Interviewer: The starting design is a nanobody against a bacterial plasmid stabilization system protein.

The target sequence: MQLELSRYIEGDLDDIADYIAQDNPIRAVTFIQDIRTKFFDIQHHPLIYQLRPDIGEDARMATHGSYAILFRIMGEIIRIERVIYGSRDLSGIFKPSKWCAPEQT

The starting binder: EVQLVESGGGLVQAGGSLRLFCAASGFTLRYYVMAWLRQAPGKRREWVALIITRRYRAYADSVKDRFTISRDNAKNTVSLQMNSLKPEDTAIYFCARNFGRDNLLWGQGTQVTVSS

How does it sit?

Designer: It has no reliably predicted position on the target. All structures and outcomes here are computed, not measured, so real binding may differ. Residues are numbered sequentially along each chain, not by an antibody scheme.

Interviewer: Then there are no contacts to go on. Does binding survive lysine in place of the binder's Tyr31, in CDR1, intact?

Designer: No, it is predicted to weaken. The position remains uncertain, so no contact explains why. The start stays the running best.

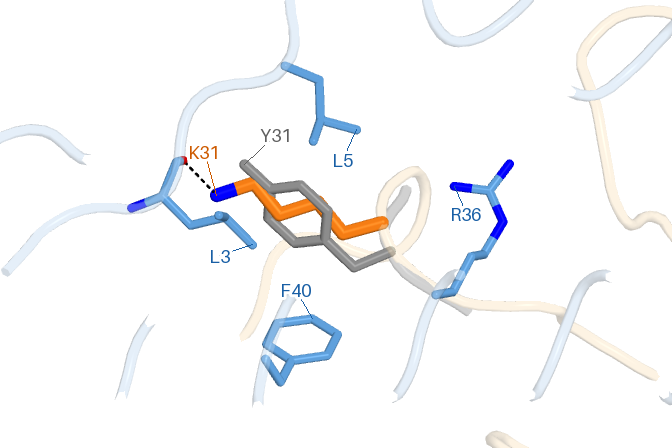
Lysine in place of Tyr31, with the old side chain gray, the new one orange, and target residues Leu3, Leu5, Arg36 and Phe40 blue. These views use one predicted model apiece and draw its polar contacts as dashes; the text follows the consensus of the predictions, so the two can differ.

Interviewer: Take glutamine in place of Arg30 and aspartate in place of Tyr32 in CDR1, with threonine in place of Ile52 in CDR2. Do they reduce the binder's hold?

Designer: Yes, the predicted hold is reduced. With no settled position, the cause is unclear, and the edits are dropped.

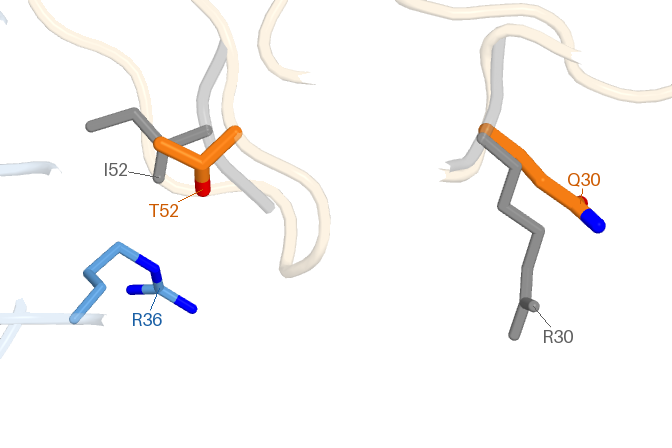
Threonine in place of Ile52 and glutamine in place of Arg30, with target Arg36 and the old binder laid onto the new pose.

Interviewer: Would you expect serine in place of Arg101, in CDR3, to help the binder engage?

Designer: No, it is expected to hinder engagement. There is again no dependable interface to interpret, and arginine stays.

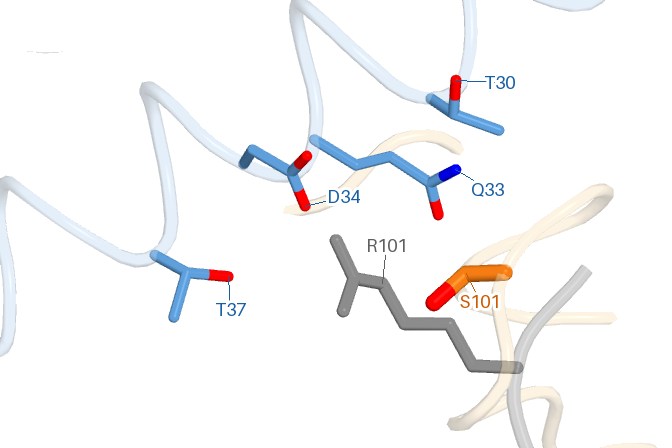
Serine in place of Arg101, with target Thr30, Gln33, Asp34 and Thr37.

Interviewer: Does the design with threonine in place of Tyr56, in CDR2, lose affinity?

Designer: No, it gains a great deal of predicted affinity and becomes the running best. The binder now takes a definite position against a helical surface. Its Thr56 rests against the target's Ala17 and Asp18, hydrogen bonding to Asp18 and the backbone of Asp14. A short side chain with a hydroxyl probably lets the loop approach where a tyrosine ring would not fit.

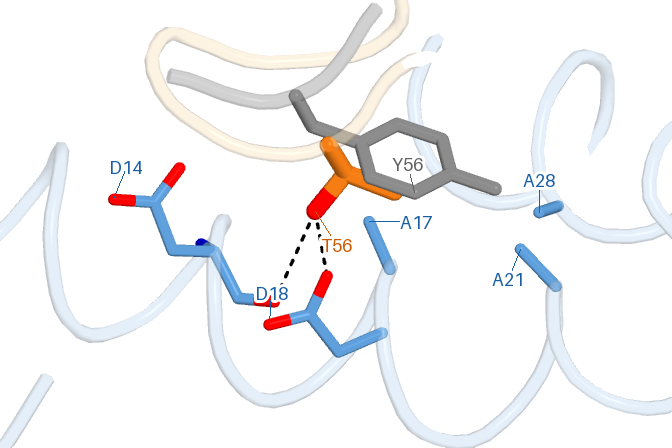
Threonine in place of Tyr56, with target Asp14, Ala17 and Asp18.

Interviewer: The binder's Val33 now contacts target Val29, Ile32 and Gln33. Its Thr53 nestles among target Leu13, Asp14, Ala17 and Ile32, hydrogen bonding to Asp14, with which its Arg54 forms a salt bridge. Does binding survive threonine in place of Val33 and tyrosine in place of both Thr53 and Arg54?

Designer: It weakens in the prediction, so none is kept. The new residues still touch the target, but both side-chain bonds to its Asp14 disappear. That may be the cost, though no edit can be singled out.

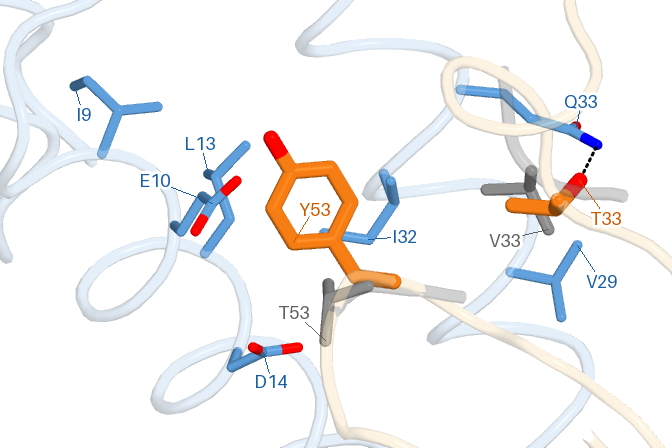
Tyrosine in place of Thr53 and threonine in place of Val33, with target Leu13, Asp14, Val29 and Ile32.

Interviewer: In CDR3, Phe99 lies against the target's Ile26. Does valine in place of Phe99 loosen the hold?

Designer: No, the modelled hold is about the same, and the running best stands. Valine only grazes target Ile26, Val29 and Thr30, while the binder's Leu50 picks up target Pro25. The ring seems dispensable here.

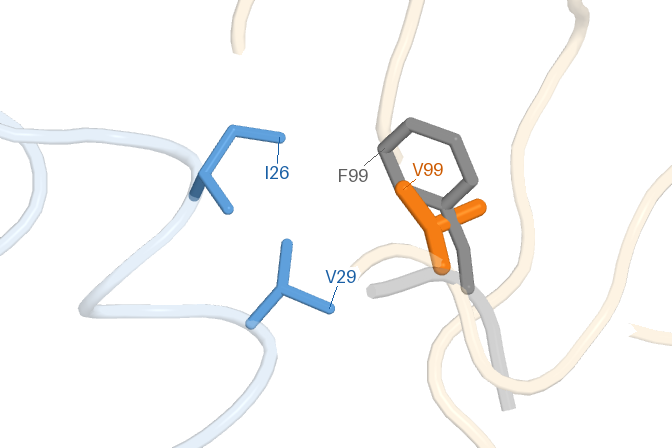
Valine in place of Phe99, with target Ile26 and Val29.

Interviewer: The binder's Gly100 skims target Thr30, while its Arg101 lies against that residue and forms a salt bridge with target Asp34. Would serine in place of both, plus valine in place of Phe99, help engagement?

Designer: No, predicted engagement is essentially unaffected, and the edits are set aside. All three new residues make only glancing contact. The Asp34 bridge goes, but one appears between the binder's Arg30 and target Glu10, perhaps compensating.

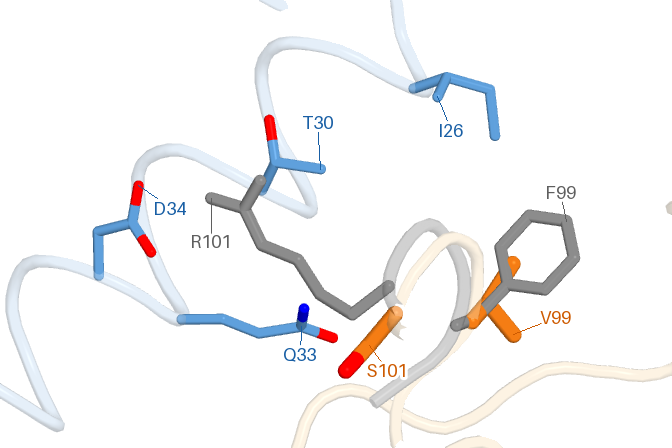
Valine in place of Phe99 and serine in place of Arg101, with target Ile26, Thr30, Gln33 and Asp34.

Interviewer: The binder's Tyr31 touches target Leu5 and Phe40, its Leu50 meets target Val29, and its Arg54 bonds to target Asp14. Is affinity lost with asparagine in place of Tyr31, alanine in place of Leu50 and tryptophan in place of Arg54?

Designer: Yes, predicted affinity falls sharply, so the running best is unchanged. Asn31 and Ala50 hardly reach the target, and Trp54 leans on target Glu10 without bonding to Asp14. Lost packing and lost charge pairing could both contribute.

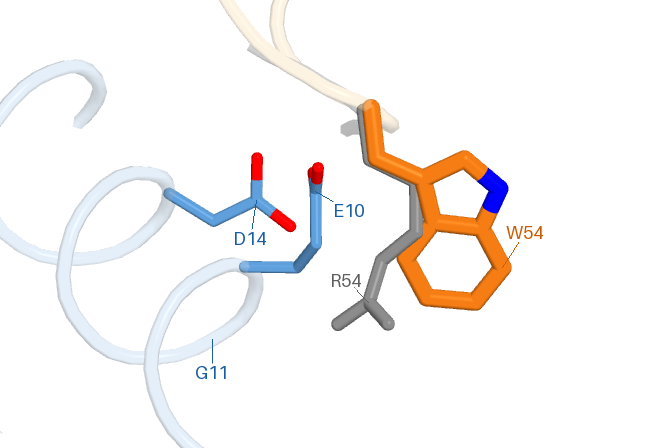
Tryptophan in place of Arg54, with target Glu10, Gly11 and Asp14.

Interviewer: The binder's Tyr32 also rests on target Phe40. Does binding survive histidine in place of Tyr32 intact?

Designer: Yes, and it is predicted to improve, making this the running best. His32 only brushes target Arg36, and the binder's Tyr31 trades its packing for a backbone hydrogen bond to that arginine. The binder's Arg30 pairs with target Glu10, and its Phe99 gains a backbone hydrogen bond to target Gln33. The benefit seems to come from the loops resettling.

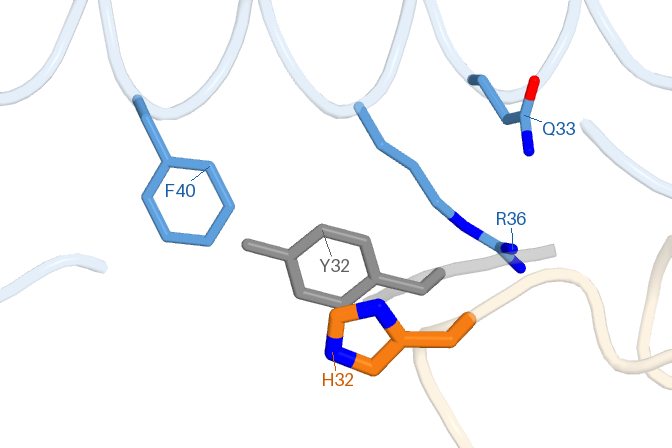
Histidine in place of Tyr32, with target Gln33, Arg36 and Phe40.

Interviewer: Does isoleucine in place of Leu50, the CDR2 residue against target Val29, reduce the hold?

Designer: Yes, the computed hold is greatly reduced, and leucine stays. Isoleucine still meets Val29, so the contacts don't explain it. Branching nearer the backbone may fit poorly.

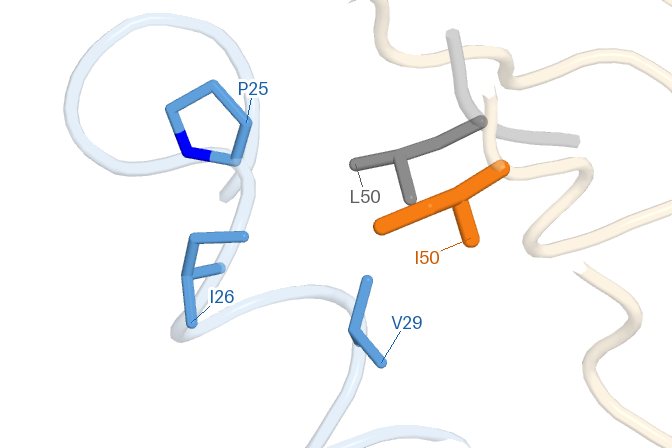
Isoleucine in place of Leu50, with target Pro25, Ile26 and Val29.

Interviewer: Near Leu50, the binder's Ile52 sits against target Ala28, Val29 and Ile32, while its Arg101 bonds to target Thr30, Gln33 and Asp34. Would you expect help from serine in place of Leu50, tyrosine in place of Ile52 and phenylalanine in place of Arg101?

Designer: No, they are expected to hinder engagement severely and are discarded. The binder can no longer be placed reliably. Disturbing a hydrophobic patch while removing a salt bridge is plausibly too much.

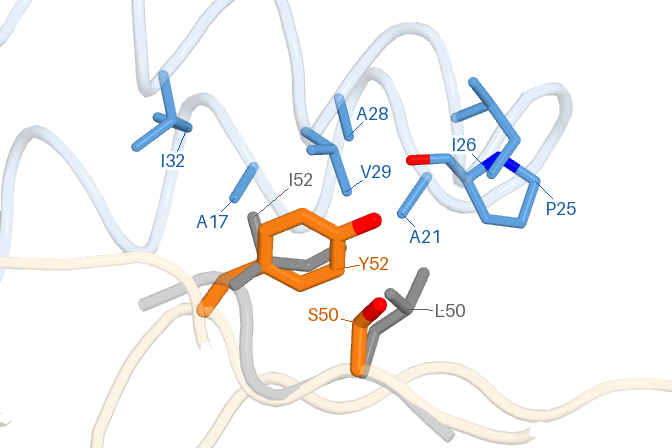
Tyrosine in place of Ile52 and serine in place of Leu50, laid onto the earlier design's pose, with target Ala28, Val29 and Ile32.

Interviewer: In CDR1, Val33 touches target Val29 and Gln33. Does serine in place of Val33 cost affinity?

Designer: No, predicted affinity is roughly preserved, though the running best keeps valine. Serine retains the Val29 contact. CDR3 loses hydrogen bonds to target Gln33, while the binder's Ile52 gains a backbone bond to target Arg36, so the changes may cancel.

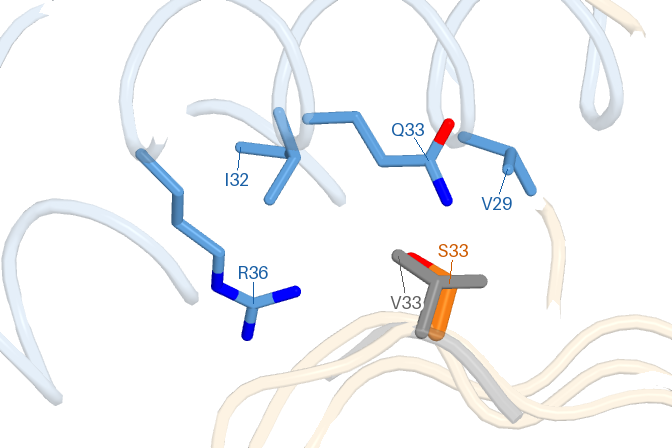
Serine in place of Val33, with target Val29, Ile32, Gln33 and Arg36.

Interviewer: The binder's Tyr31 bonds to target Arg36, its Phe99 contacts target Ile26 and Gln33, and its Gly100 scarcely reaches target Thr30. Does binding survive asparagine in place of Tyr31, valine in place of Phe99 and phenylalanine in place of Gly100?

Designer: Yes, and predicted binding improves, so all three enter the running best. Asn31 just grazes Arg36, Val99 keeps the backbone bond to Gln33, and Phe100 covers target Ile26 and Val29. Moving the ring along the loop may shield that hydrophobic patch better, although Phe100's contribution is not isolated.

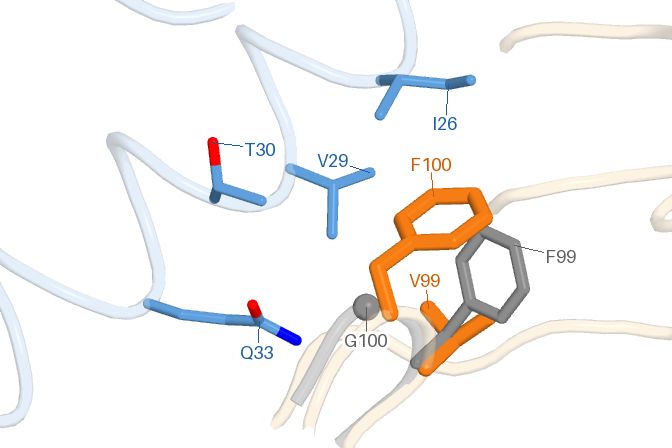
Valine in place of Phe99 and phenylalanine in place of Gly100, with target Ile26, Val29, Thr30 and Gln33.

Interviewer: The binder's Arg101 hydrogen bonds to the target's Gln33 and Thr30 backbone, and pairs with its Asp34. Does phenylalanine in place of Arg101, alone, reduce the hold?

Designer: Yes, the predicted hold drops steeply, so arginine remains. The ring lies against Thr30 and Gln33 but makes none of those bonds, and the binder's Val99 loses its backbone bond too. Serine was tolerated here alongside other edits, so the trouble may be lost polar bonds combined with a bulky, nonpolar replacement.

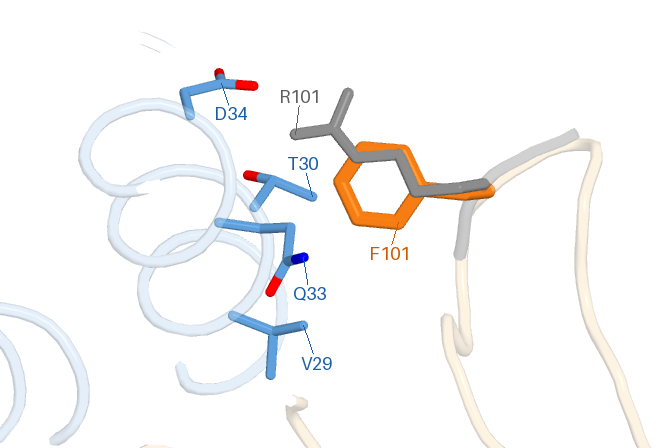
Phenylalanine in place of Arg101, with target Val29, Thr30, Gln33 and Asp34.

Interviewer: The binder's Thr53 and Arg54 both bond to target Asp14, with Arg54 also bridging to target Glu10. Its Val99 bonds to target Gln33. Would lysine in place of Thr53, tyrosine in place of Arg54 and leucine in place of Val99 help?

Designer: No, modelled engagement is far poorer, with no trustworthy position, and none carries forward. Lysine may be too long for threonine's niche despite the nearby acids, and tyrosine cannot form salt bridges, but their effects cannot be separated.

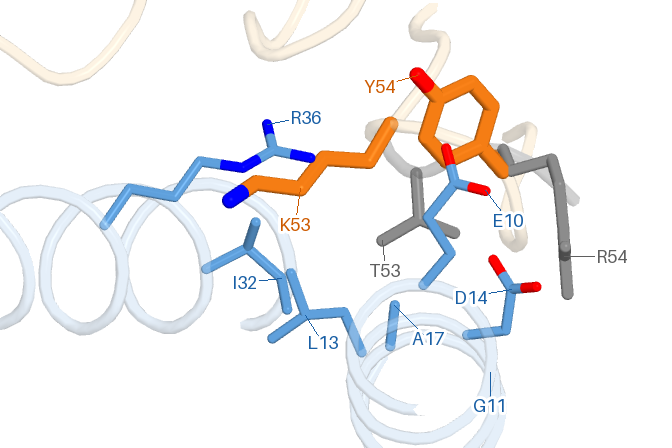
Lysine in place of Thr53 and tyrosine in place of Arg54, laid onto the earlier design's pose, with target Glu10, Leu13, Asp14 and Ala17.

Interviewer: The binder's Arg55 forms salt bridges with target Asp14, Asp15 and Asp18, adding to Arg54's bridges and Ile52's hydrophobic packing in CDR2. Is affinity lost with asparagine in place of both Ile52 and Arg55, and lysine in place of Arg54?

Designer: Yes, much of the predicted affinity is lost, and the running best stands. The binder's placement becomes uncertain. Lysine keeps a positive charge, but the loop gives up another along with a hydrophobic side chain, which probably undermines it.

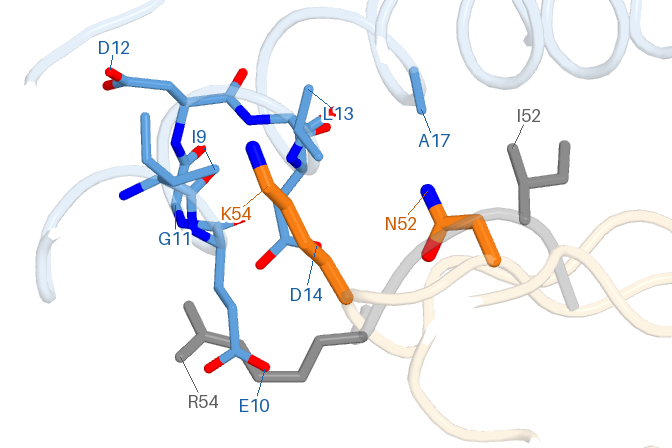
Asparagine in place of Ile52 and lysine in place of Arg54, laid onto the earlier design's pose, with target Glu10, Leu13 and Asp14.

Interviewer: Does binding survive intact with only phenylalanine in place of Arg55, facing those same aspartates?

Designer: No, it is predicted to weaken, so arginine is kept. Phe55 retains the packing and backbone hydrogen bond with target Asp14, but the salt bridges vanish, as does the bond from the binder's Thr56 to Asp14's backbone. This acidic patch appears to favor a positive partner.

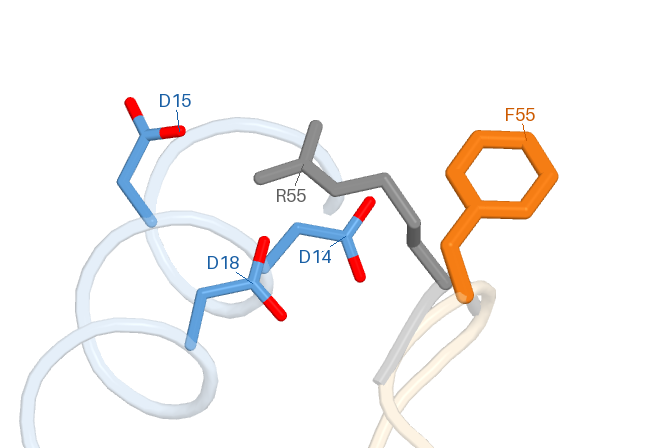
Phenylalanine in place of Arg55, with target Asp14, Asp15 and Asp18.

Interviewer: Which design is best overall?

Designer: The one with asparagine in place of Tyr31, histidine in place of Tyr32, threonine in place of Tyr56, valine in place of Phe99 and phenylalanine in place of Gly100. Its interface is confidently modelled, and it is predicted to bind far better than the start.

Its sequence: EVQLVESGGGLVQAGGSLRLFCAASGFTLRNHVMAWLRQAPGKRREWVALIITRRTRAYADSVKDRFTISRDNAKNTVSLQMNSLKPEDTAIYFCARNVFRDNLLWGQGTQVTVSS

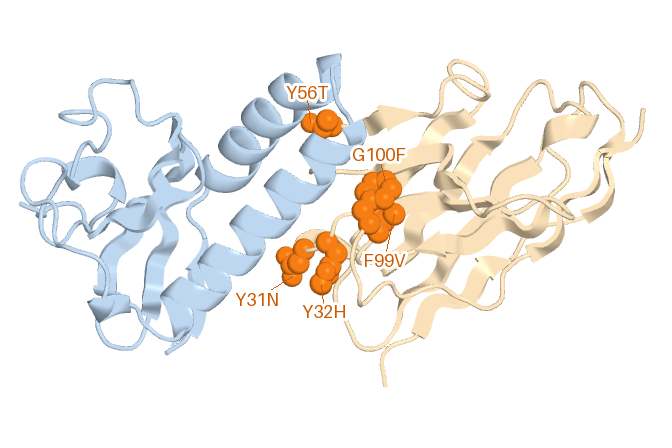
The whole final complex, with the target pale blue, the binder pale orange and side chains that differ from the start as orange spheres.

Interviewer: What does this target want from a binder?

Designer: The predictions favor an interface carried by CDR2. Facing the target's acidic stretch from Glu10 to Asp18, they favor small hydroxyl-bearing threonines at binder positions 53 and 56 and arginines at 54 and 55. Single edits support the choices at 55 and 56, while 53 and 54 change only in combinations.

Over the target's hydrophobic Ile26, Ala28, Val29 and Ile32, they favor the binder's Leu50, Ile52 and probably a ring at 100, with Arg101 reaching target Gln33 and Asp34. Histidine is preferred to tyrosine at binder position 32, while 33 and 99 tolerate smaller side chains.

They argue against tyrosine at 56, aromatic rings replacing the arginines at 54, 55 and 101, and changing Leu50, even to something as similar as isoleucine.